# Tuning an antibody against a BRCT domain-containing protein

The target, a BRCT domain-containing protein from Anaeramoeba flamelloides (possibly just one domain): MFTGQIVVLSKDLSEYKEWVKSQGAEVKIRLSKNTDYFILTVKAAEGLISRIETAKKNKTKVVVDDFIKECKETNTLADFRDFEIEIEEVEESETDSEPETTERGRTNTTEPDKSRKQTKK

The starting antibody Fv: VH: QVKLQQSGAEFVKAGASVKLSCKTSGYRPTHSDVHWVKQSPGQGLEWIGEIRLRNGNTNYNQKFKGKATLTVDKSSSTAYMHLNSLTSEDSAVYYCTSHYIRSDSWGQGTTVTVSS VL: DIELTQSPLSLPVSLGDQASISCTSSQSLLDSFGVLDLHWYLQKPGQSPKLLIYTASNRASGVPDRFSGSGSGTDFTLKISRVEAADLGIYFCSQRLQTPLTFGGGTKLEIK

Folding the sequences together gives this model.
């Protein structure tokens, strides 16, 4: 069910490596522009936020470990969109104590990547 | 964003059993297991166990094995905790909770009061 | 089991003071991905705990920047630069590195 697919697993999913290979995947250690699936636990995702964001820019399917469990239990390729990891943007807090002084030739202006805007709640 | 709605307060006699519920909405496979936490009078927090809503898989704190049983109704996305053989030591507020990357959600808590 | 020891148990303050709360773990909370698995919660009276800081130093959504977390493998600190009335309550540290999940005993932040 993963024939011709390049798969990267987080370290804590090593038990699935042989099964994924048996399904026709090429399992790699490192993410690249050619990676089709990046599969990880919620726990691993907390330490890999920057890599997840890069992978999503490269159109890699970034999914939680339940994706692979579902595929194995059903013996069919699950819809990855049901398992896709989405990183919620953290709302920036108000500055409580900082009196706003006009910057003397220094600016904290950062140009955010507006093309990647997700929902904020 | 997941929301956890817990069942109402329970007033029960020692030796009885109670079944608490935690209805989830917005829960996805990307969220953690649903965890259950006991808060005793005087504010101690103890983890009871966890359950995976997708498949009902459980993991228990050894201290609560035999006391608590976790189940799920997949069709309603509701987790349950059954507490048996209640004593005054079981009088507490019980929370369900689930987390995601950068966030977590707690139910409002269910108070269980056990009388002799 | 990973034990978390908080100090102080009670922290009386005046509004506007700086507050500092310590959490010490019986073993390192650094996970295999280089993340410190220590989280801070505030529980106000009659409410469930609410996440303030995840992974030692990251503020949860909507948490003011007067809250800051820091730490290394076993020793962690939560600081509040200017205590406001809304900050009063019981603070807990917690770890999710391994089961059983465990909590510190709590620190009550209260008015002098």
């Amino acid at each position: 069910m993963f024939t011709g697919q390049i798969v990267v697993l987080s370290k804590d999913l090593s038990e699935y490596k042989e099964w994924v290979k048996s399904q026709g995947a090429e399992v790699k250690i490192r993410l690249s522009k050619n990676t089709d699936y990046f599969i990880l636990t919620v726990k691993a995702a907390e330490g890999l936020i920057s890599r997840i964001e890069t992978a999503k820019k490269n159109k890699t399917k970034v999914v939680v470990d339940d994706f692979i469990k579902e595929c194995k239990e059903t013996n069919t390729l699950a819809d990855f969109r049901d398992f896709e990891i989405e990183i919620e943007e953290v709302e920036e807090s108000e500055t409580d104590s900082e009196p706003e002084t006009t910057e003397r030739g220094r600016t904290n202006t950062t140009e955010p990547d507006k093309s990647r805007k997700q929902t904020k709640k | 964003q997941v929301k956890l709605q817990q069942s109402g307060a329970e007033f029960v006699k020692a030796g009885a059993s109670v079944k608490l519920s935690c209805k989830t909405s917005g829960y996805r496979p990307t969220h953690s297991d649903v965890h259950w936490v006991k808060q005793s009078p005087g504010q101690g927090l103890e983890w009871i166990g966890e359950i995976r809503l997708r498949n009902g898989n459980t993991n228990y704190n050894q201290k609560f094995k035999g006391k608590a049983t976790l189940t799920v109704d997949k069709s309603s996305s509701t987790a349950y905790m059954h507490l048996n053989s209640l004593t005054s030591e079981d009088s507490a507020v019980y929370y369900c909770t689930s987390h995601y990357i950068r966030s977590d959600s707690w139910g409002q808590g269910t108070t269980v009061t056990v009388s002799s | 089991d990973i034990e978390l020891t908080q100090s102080p148990l009670s922290l009386p303050v005046s509004l506007g003071d700086q507050a500092s709360i310590s959490c010490t773990s019986s073993q390192s909370l650094l996970d295999s991905f280089g993340v410190l698995d220590l989280h801070w919660y505030l529980q106000k009276p009659g409410q469930s705990p609410k996440l303030l800081i995840y992974t030692a130093s990251n503020r949860a959504s909507g948490v003011p920047d007067r809250f800051s977390g820091s730490g290394s493998g076993t020793d962690f600190t939560l600081k509040i630069s200017r205590v406001e009335a809304a900050d009063l309550g019981i603070y807990f540290c917690s770890q999710r590195l391994q089961t059983p999940l465990t909590f510190g005993g709590g620190t009550k932040l209260e008015i002098k």

Numbering runs sequentially along each chain. Antibody residues are marked VH or VL, and unmarked ones belong to the target.

The site is largely acidic. VH faces helical Asp66, Glu70 and Glu73 and the stretch from Phe83 to Val90, while VL meets the Lys11 loop and the helix carrying Lys43. Every structure, gain, loss and tie described here is a computational estimate, not a measurement.

## Round 1: VH Asp104 to Ala

Q: VH Asp104, in CDR-H3, makes no lasting target contact. Does changing it to Ala matter?

A: The mutation ranks better and enters the working design. The pose shifts, but Ala makes no lasting contact either. Shedding negative charge may suit an acidic target, though the contacts cannot confirm this.

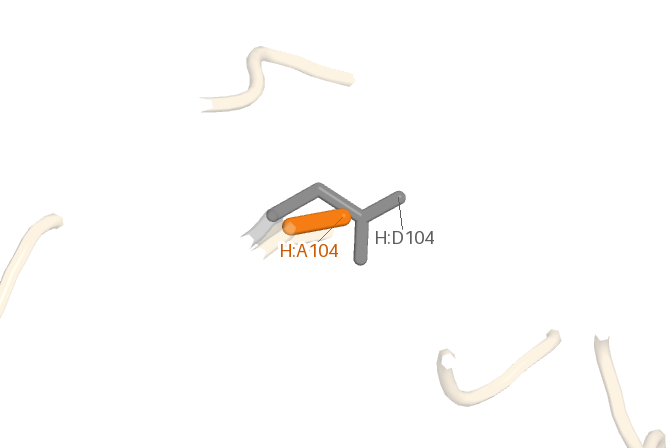
VH Asp104 to Ala, with the old side chain gray and the new one orange; target residues, blue in close-ups, are too distant to appear. Throughout, dashed lines are the polar contacts of just the one model drawn; the text goes by what most predictions agree on, which may be fewer bonds.

## Round 2: VH Arg52 to His

Q: VH Arg52, in CDR-H2, forms a salt bridge with target Asp66. How does His compare?

A: Predicted affinity falls, so Arg stays. His hydrogen-bonds to Asp66 in a shifted pose, but this mostly neutral ring probably cannot replace the charge pairing.

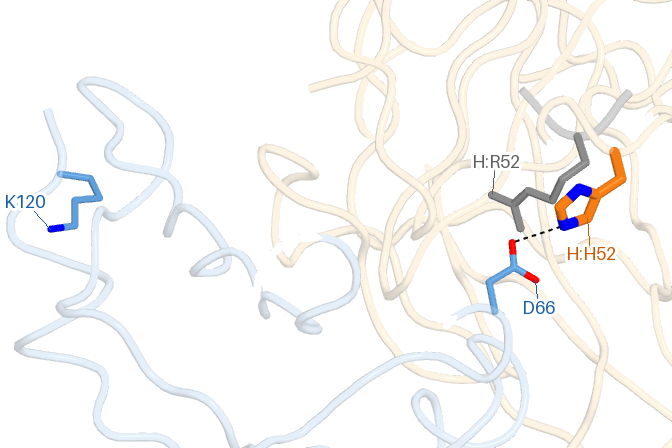
VH Arg52 to His, with target Asp66 and Lys120.

## Round 3: VH Arg54 to His

Q: VH Arg54, also in CDR-H2, forms salt bridges with Asp66, Glu70 and Glu73. What happens with His?

A: The variant ranks worse and is dropped. His only grazes Asp66, apparently lacking arginine's ability to span the acidic cluster.

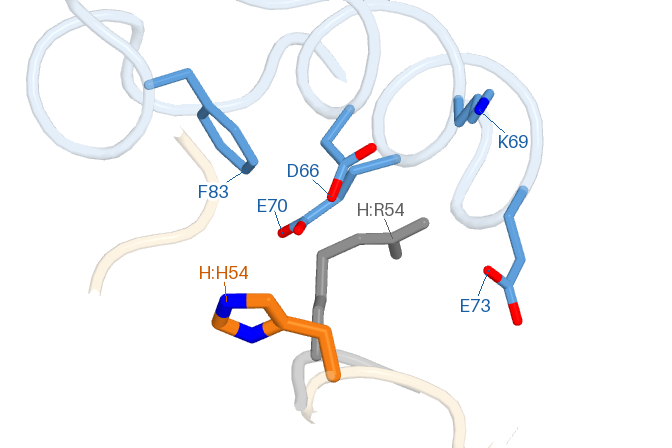
VH Arg54 to His, with target Asp66, Glu70 and Glu73.

## Round 4: VH Thr30 to His

Q: VH Thr30, in CDR-H1, rests against Val64 and Ile85. What does His do here?

A: It is predicted to weaken binding greatly, and Thr remains. His lies against Asp82 instead, and VH Pro29 loses Phe83. The larger ring may not fit this hydrophobic patch.

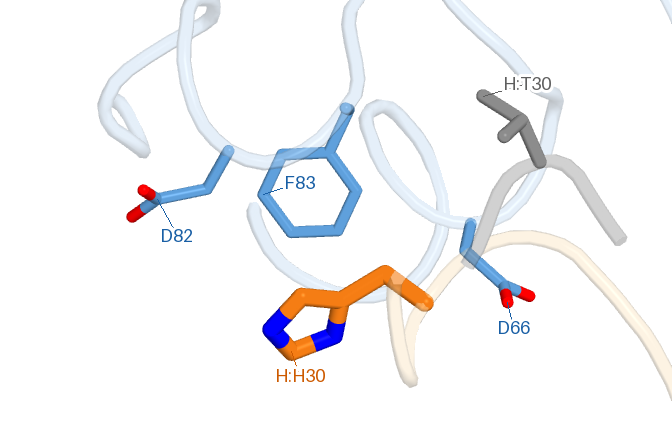
VH Thr30 to His, the old binder overlaid on the new pose, with target Asp66, Asp82 and Phe83.

## Round 5: VH His99 to Gly

Q: VH His99, in CDR-H3, has no persistent contact with the target. What follows from Gly?

A: The variant ranks far worse and is discarded. It yields no reliable pose, so contacts offer no explanation. Perhaps flexible Gly removes support for the loop's shape.

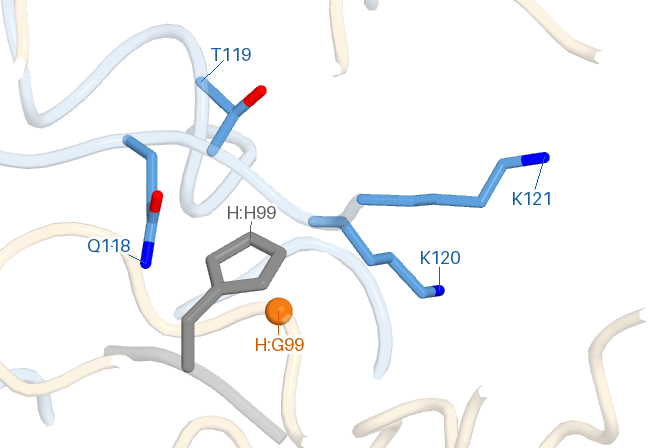
VH His99 to Gly, overlaid on the earlier design's pose, with target Gln118 through Lys121.

## Round 6: VL Asp31 to Tyr

Q: VL Asp31, in CDR-L1, lies against Lys43 and forms a salt bridge with it. How does Tyr fare?

A: It is computed to be unfavorable and is not kept. Tyr touches Lys43 and hydrogen-bonds to Asp12, but the salt bridge goes, and VL Ser32 and VL Phe33 lose Lys11. Its bulk probably displaces the loop.

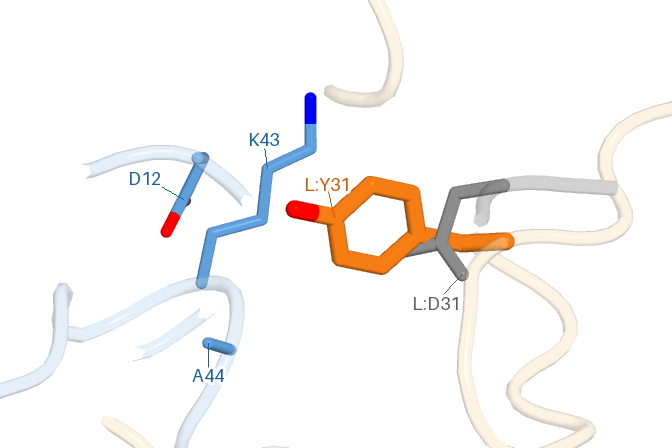
VL Asp31 to Tyr, with target Asp12, Lys43 and Ala44.

## Round 7: VH Tyr100 to Ile

Q: VH Tyr100, in CDR-H3, leans on Glu86 and hydrogen-bonds to its backbone. What is the effect of Ile?

A: Predicted affinity falls sharply, so Tyr stays. The variant cannot be placed with confidence. Ile has neither a flat ring nor a hydroxyl, and either might matter.

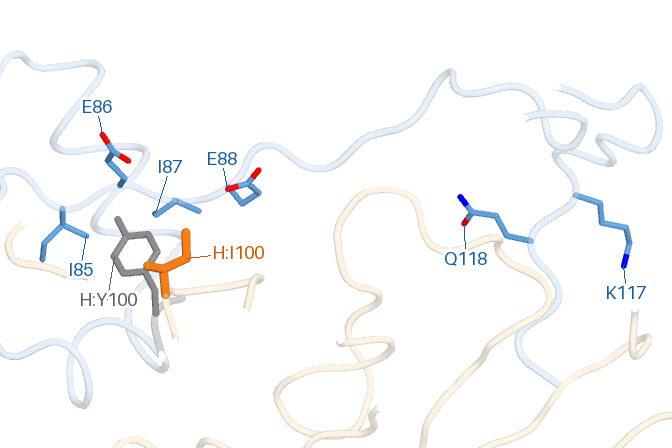
VH Tyr100 to Ile, with target Ile85 through Glu88.

## Round 8: VH Arg102 to Tyr

Q: VH Arg102, in CDR-H3, touches Val90 and hydrogen-bonds to the Glu88 backbone. What changes with Tyr?

A: The ranking is about level, and the working design keeps Arg. In a shifted pose Tyr settles against Ile87, which may offset the lost contacts.

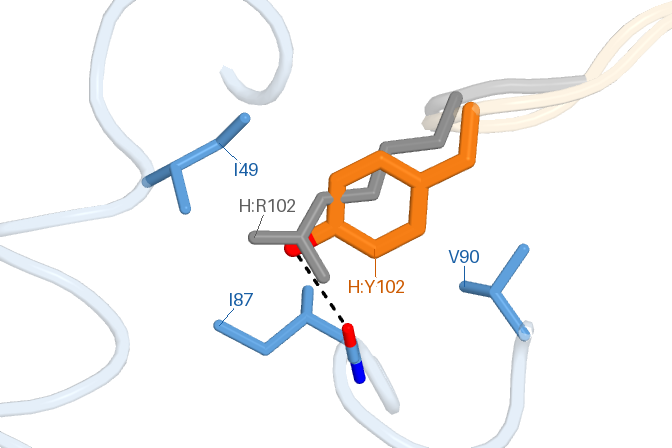
VH Arg102 to Tyr, the old binder overlaid on the new pose, with target Ile49, Ile87 and Val90.

## Round 9: VL Phe33 to Leu

Q: VL Phe33, in CDR-L1, covers Ser10, Lys11, Asp12 and Ala44. How does Leu perform?

A: The result is a poorer predicted binder, so Phe remains. Leu retains only Lys11 and Ala44, suggesting that this surface favors a broad ring.

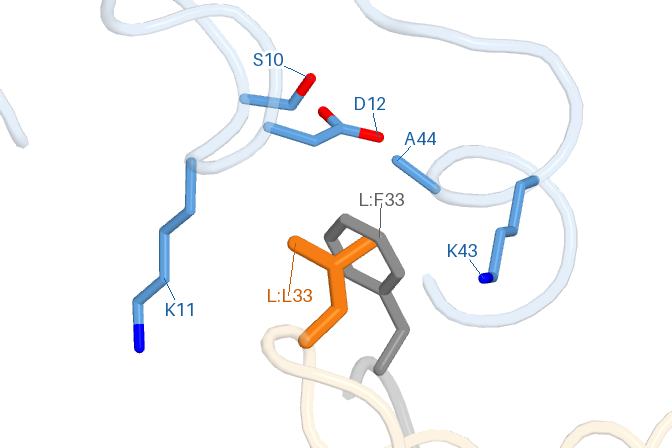
VL Phe33 to Leu, with target Ser10, Lys11, Asp12 and Ala44.

## Round 10: VL Thr99 to Asp

Q: VL Thr99, in CDR-L3, makes no regular target contact. Does Asp make a difference?

A: Predicted affinity is essentially unchanged, and Thr stays. Asp finds no steady partner either, so its charge is probably too remote to matter.

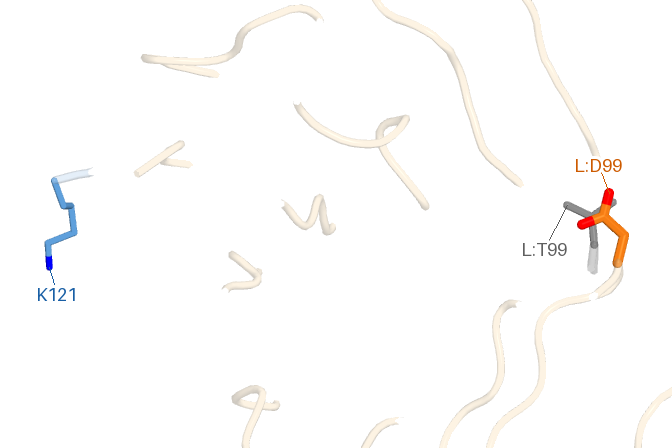
VL Thr99 to Asp, with target Lys121.

## Round 11: VH Arg54 to Lys

Q: VH Arg54 still bridges Asp66, Glu70 and Glu73. What about Lys, which is also positive?

A: It ranks far worse and is rejected. Lys touches Asp66 but forms a salt bridge only with Glu70. Together with the His result, this suggests that arginine's broad guanidinium group matters beyond its charge.

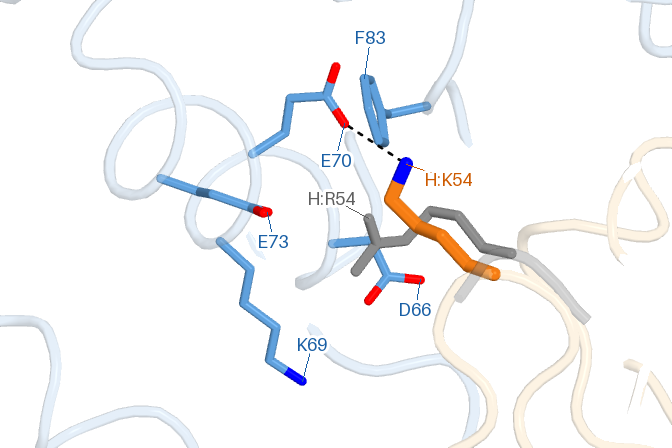
VH Arg54 to Lys, with target Asp66, Glu70 and Glu73.

## Round 12: VL Leu97 to Tyr

Q: VL Leu97, in CDR-L3, just brushes Lys43. What does Tyr bring?

A: Predicted affinity rises, and Tyr joins VH Ala104 in the working design. It too only brushes Lys43, and the shifted pose brings VL Asp37 near the like-charged Glu46. These contacts do not explain the gain.

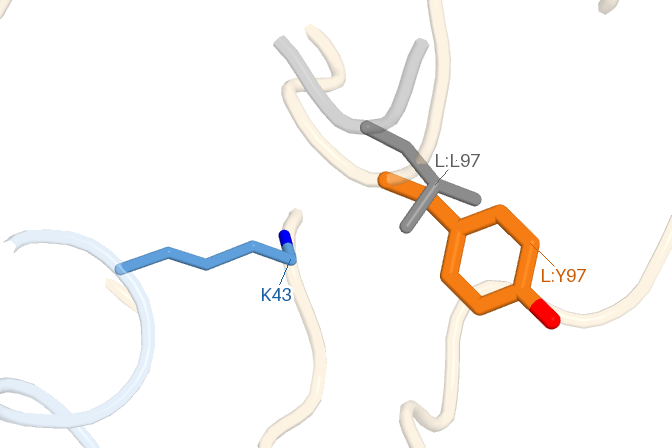
VL Leu97 to Tyr, with target Lys43.

## Round 13: VH Pro29 to Arg

Q: VH Pro29, in CDR-H1, sits against Phe83. How does Arg do there?

A: It is computed to be unfavorable, so Pro stays. Arg gains a salt bridge with Glu70 and touches Asp82 and Phe83. However, VH Arg28 loses its hydrogen bonds to the Arg81 and Glu84 backbones, and VH Thr30 loses Ile85. Proline's rigidity may position these neighbors.

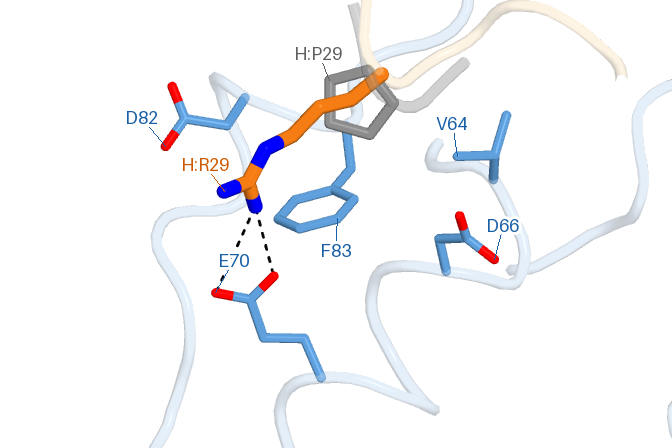
VH Pro29 to Arg, with target Glu70, Asp82 and Phe83.

## Round 14: VH Arg102 to Glu

Q: In the current pose, VH Arg102 rests on Ile49. What happens with Glu?

A: The variant is a much poorer predicted binder and is set aside. No dependable pose emerges, but repulsion from target glutamates such as Glu88 is a plausible cause.

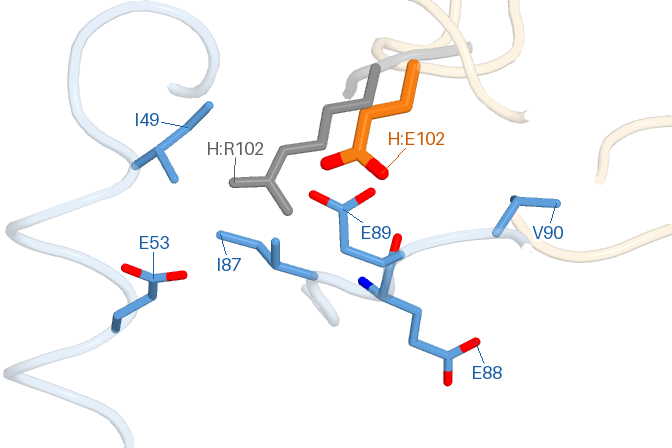
VH Arg102 to Glu, overlaid on the earlier design's pose, with target Ile49, Glu53, Glu88 and Glu89.

## Round 15: VL Asp31 to Asn

Q: VL Asp31 now makes only glancing contact with Lys43. How does Asn compare?

A: It is predicted to strengthen binding and enters the working design. Asn also only grazes Lys43, while VL Tyr97 gains a backbone hydrogen bond to that lysine and VH Thr30 reaches Phe83. Unlike Tyr, Asn preserves the original size, and it may help by removing a charge that no longer forms a salt bridge.

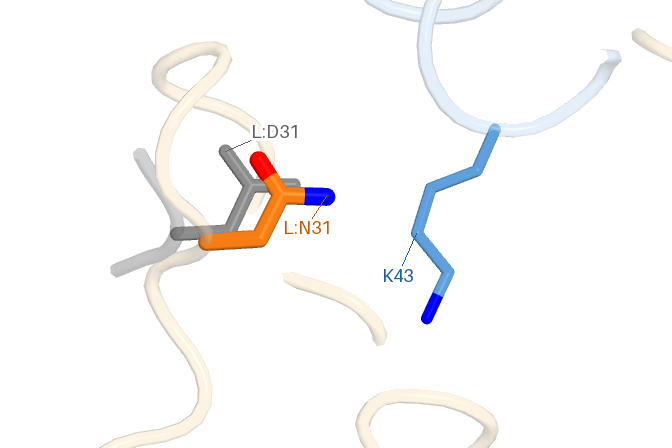
VL Asp31 to Asn, with target Lys43.

## Round 16: VH Arg102 to Val

Q: VH Arg102 now lies along Ile87, Glu88 and Val90, hydrogen-bonding with Glu88. What does Val do?

A: It ranks worse, and Arg is retained. Val scarcely reaches Ile49 and Glu88, while VH Tyr100, VH Ile101 and VH Ser103 lose their Glu88 contacts. Given the Tyr and Glu results, the position seems to need a large, nonacidic side chain.

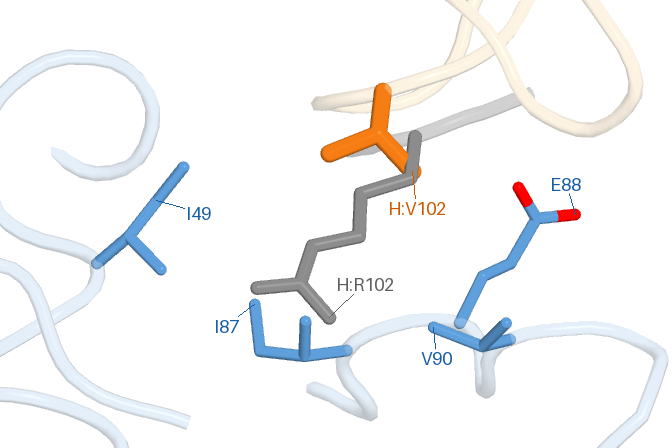
VH Arg102 to Val, with target Ile49, Ile87, Glu88 and Val90.

## Round 17: VH Tyr100 to Arg

Q: VH Tyr100 now touches Val42, Glu86 and Glu88 and hydrogen-bonds to the Glu86 backbone. How does Arg fare?

A: Predicted affinity falls steeply, so Tyr stays. Arg forms a salt bridge with Glu88 but gives up Val42 and Glu86, and VH Arg28 loses hydrogen bonds to the Asp82 and Glu84 backbones. As with Ile, tyrosine's particular shape and hydrogen bonding seem hard to replace.

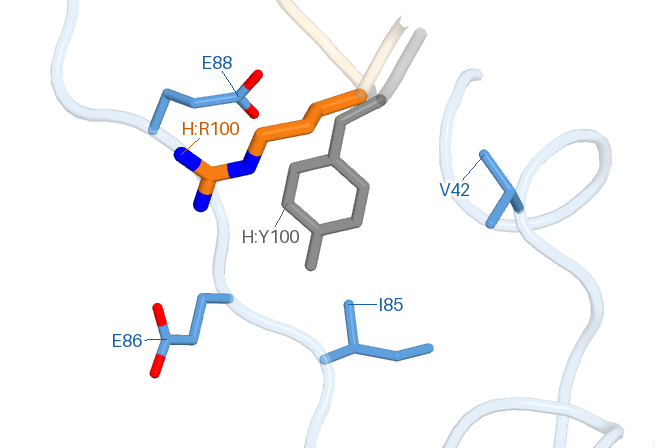
VH Tyr100 to Arg, with target Val42, Ile85, Glu86 and Glu88.

## The final design

The best design carries VH Asp104 to Ala, VL Leu97 to Tyr and VL Asp31 to Asn. It ranks far better than the start, and its interface is predicted with confidence.

Final sequence: VH: QVKLQQSGAEFVKAGASVKLSCKTSGYRPTHSDVHWVKQSPGQGLEWIGEIRLRNGNTNYNQKFKGKATLTVDKSSSTAYMHLNSLTSEDSAVYYCTSHYIRSASWGQGTTVTVSS VL: DIELTQSPLSLPVSLGDQASISCTSSQSLLNSFGVLDLHWYLQKPGQSPKLLIYTASNRASGVPDRFSGSGSGTDFTLKISRVEAADLGIYFCSQRYQTPLTFGGGTKLEIK

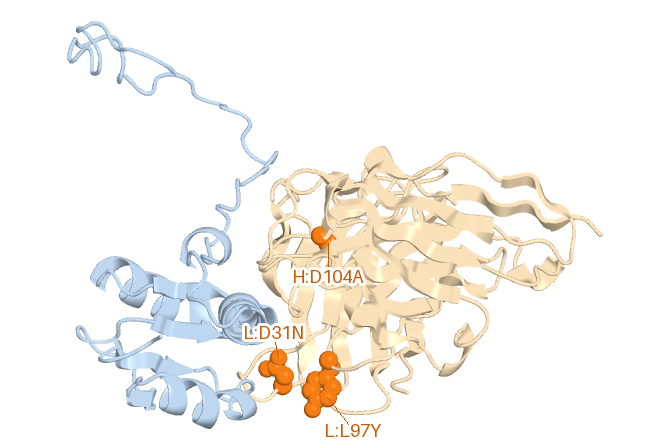
The whole final complex, with the target pale blue, the binder pale orange and the mutated side chains as orange spheres.

## What this target wants

The predictions favor arginines at VH 52 and VH 54 against the acidic cluster of Asp66, Glu70 and Glu73. They favor compact VH Pro29 and VH Thr30 over Val64, Phe83 and Ile85, and aromatic VL Phe33 across the Lys11 loop. Along Glu86 to Val90, they favor Tyr at VH 100 and a large residue, Arg or Tyr, at VH 102.

The computed gains come from positions with little direct contact: Ala at VH 104, Tyr at VL 97 and small, neutral Asn at VL 31.

The predictions argue against acid at VH 102, Gly at VH 99, and bulk at VH 30 or VL 31. They also discourage trading an existing fit for a new salt bridge, as at VH 29 and VH 100, even on so acidic a surface.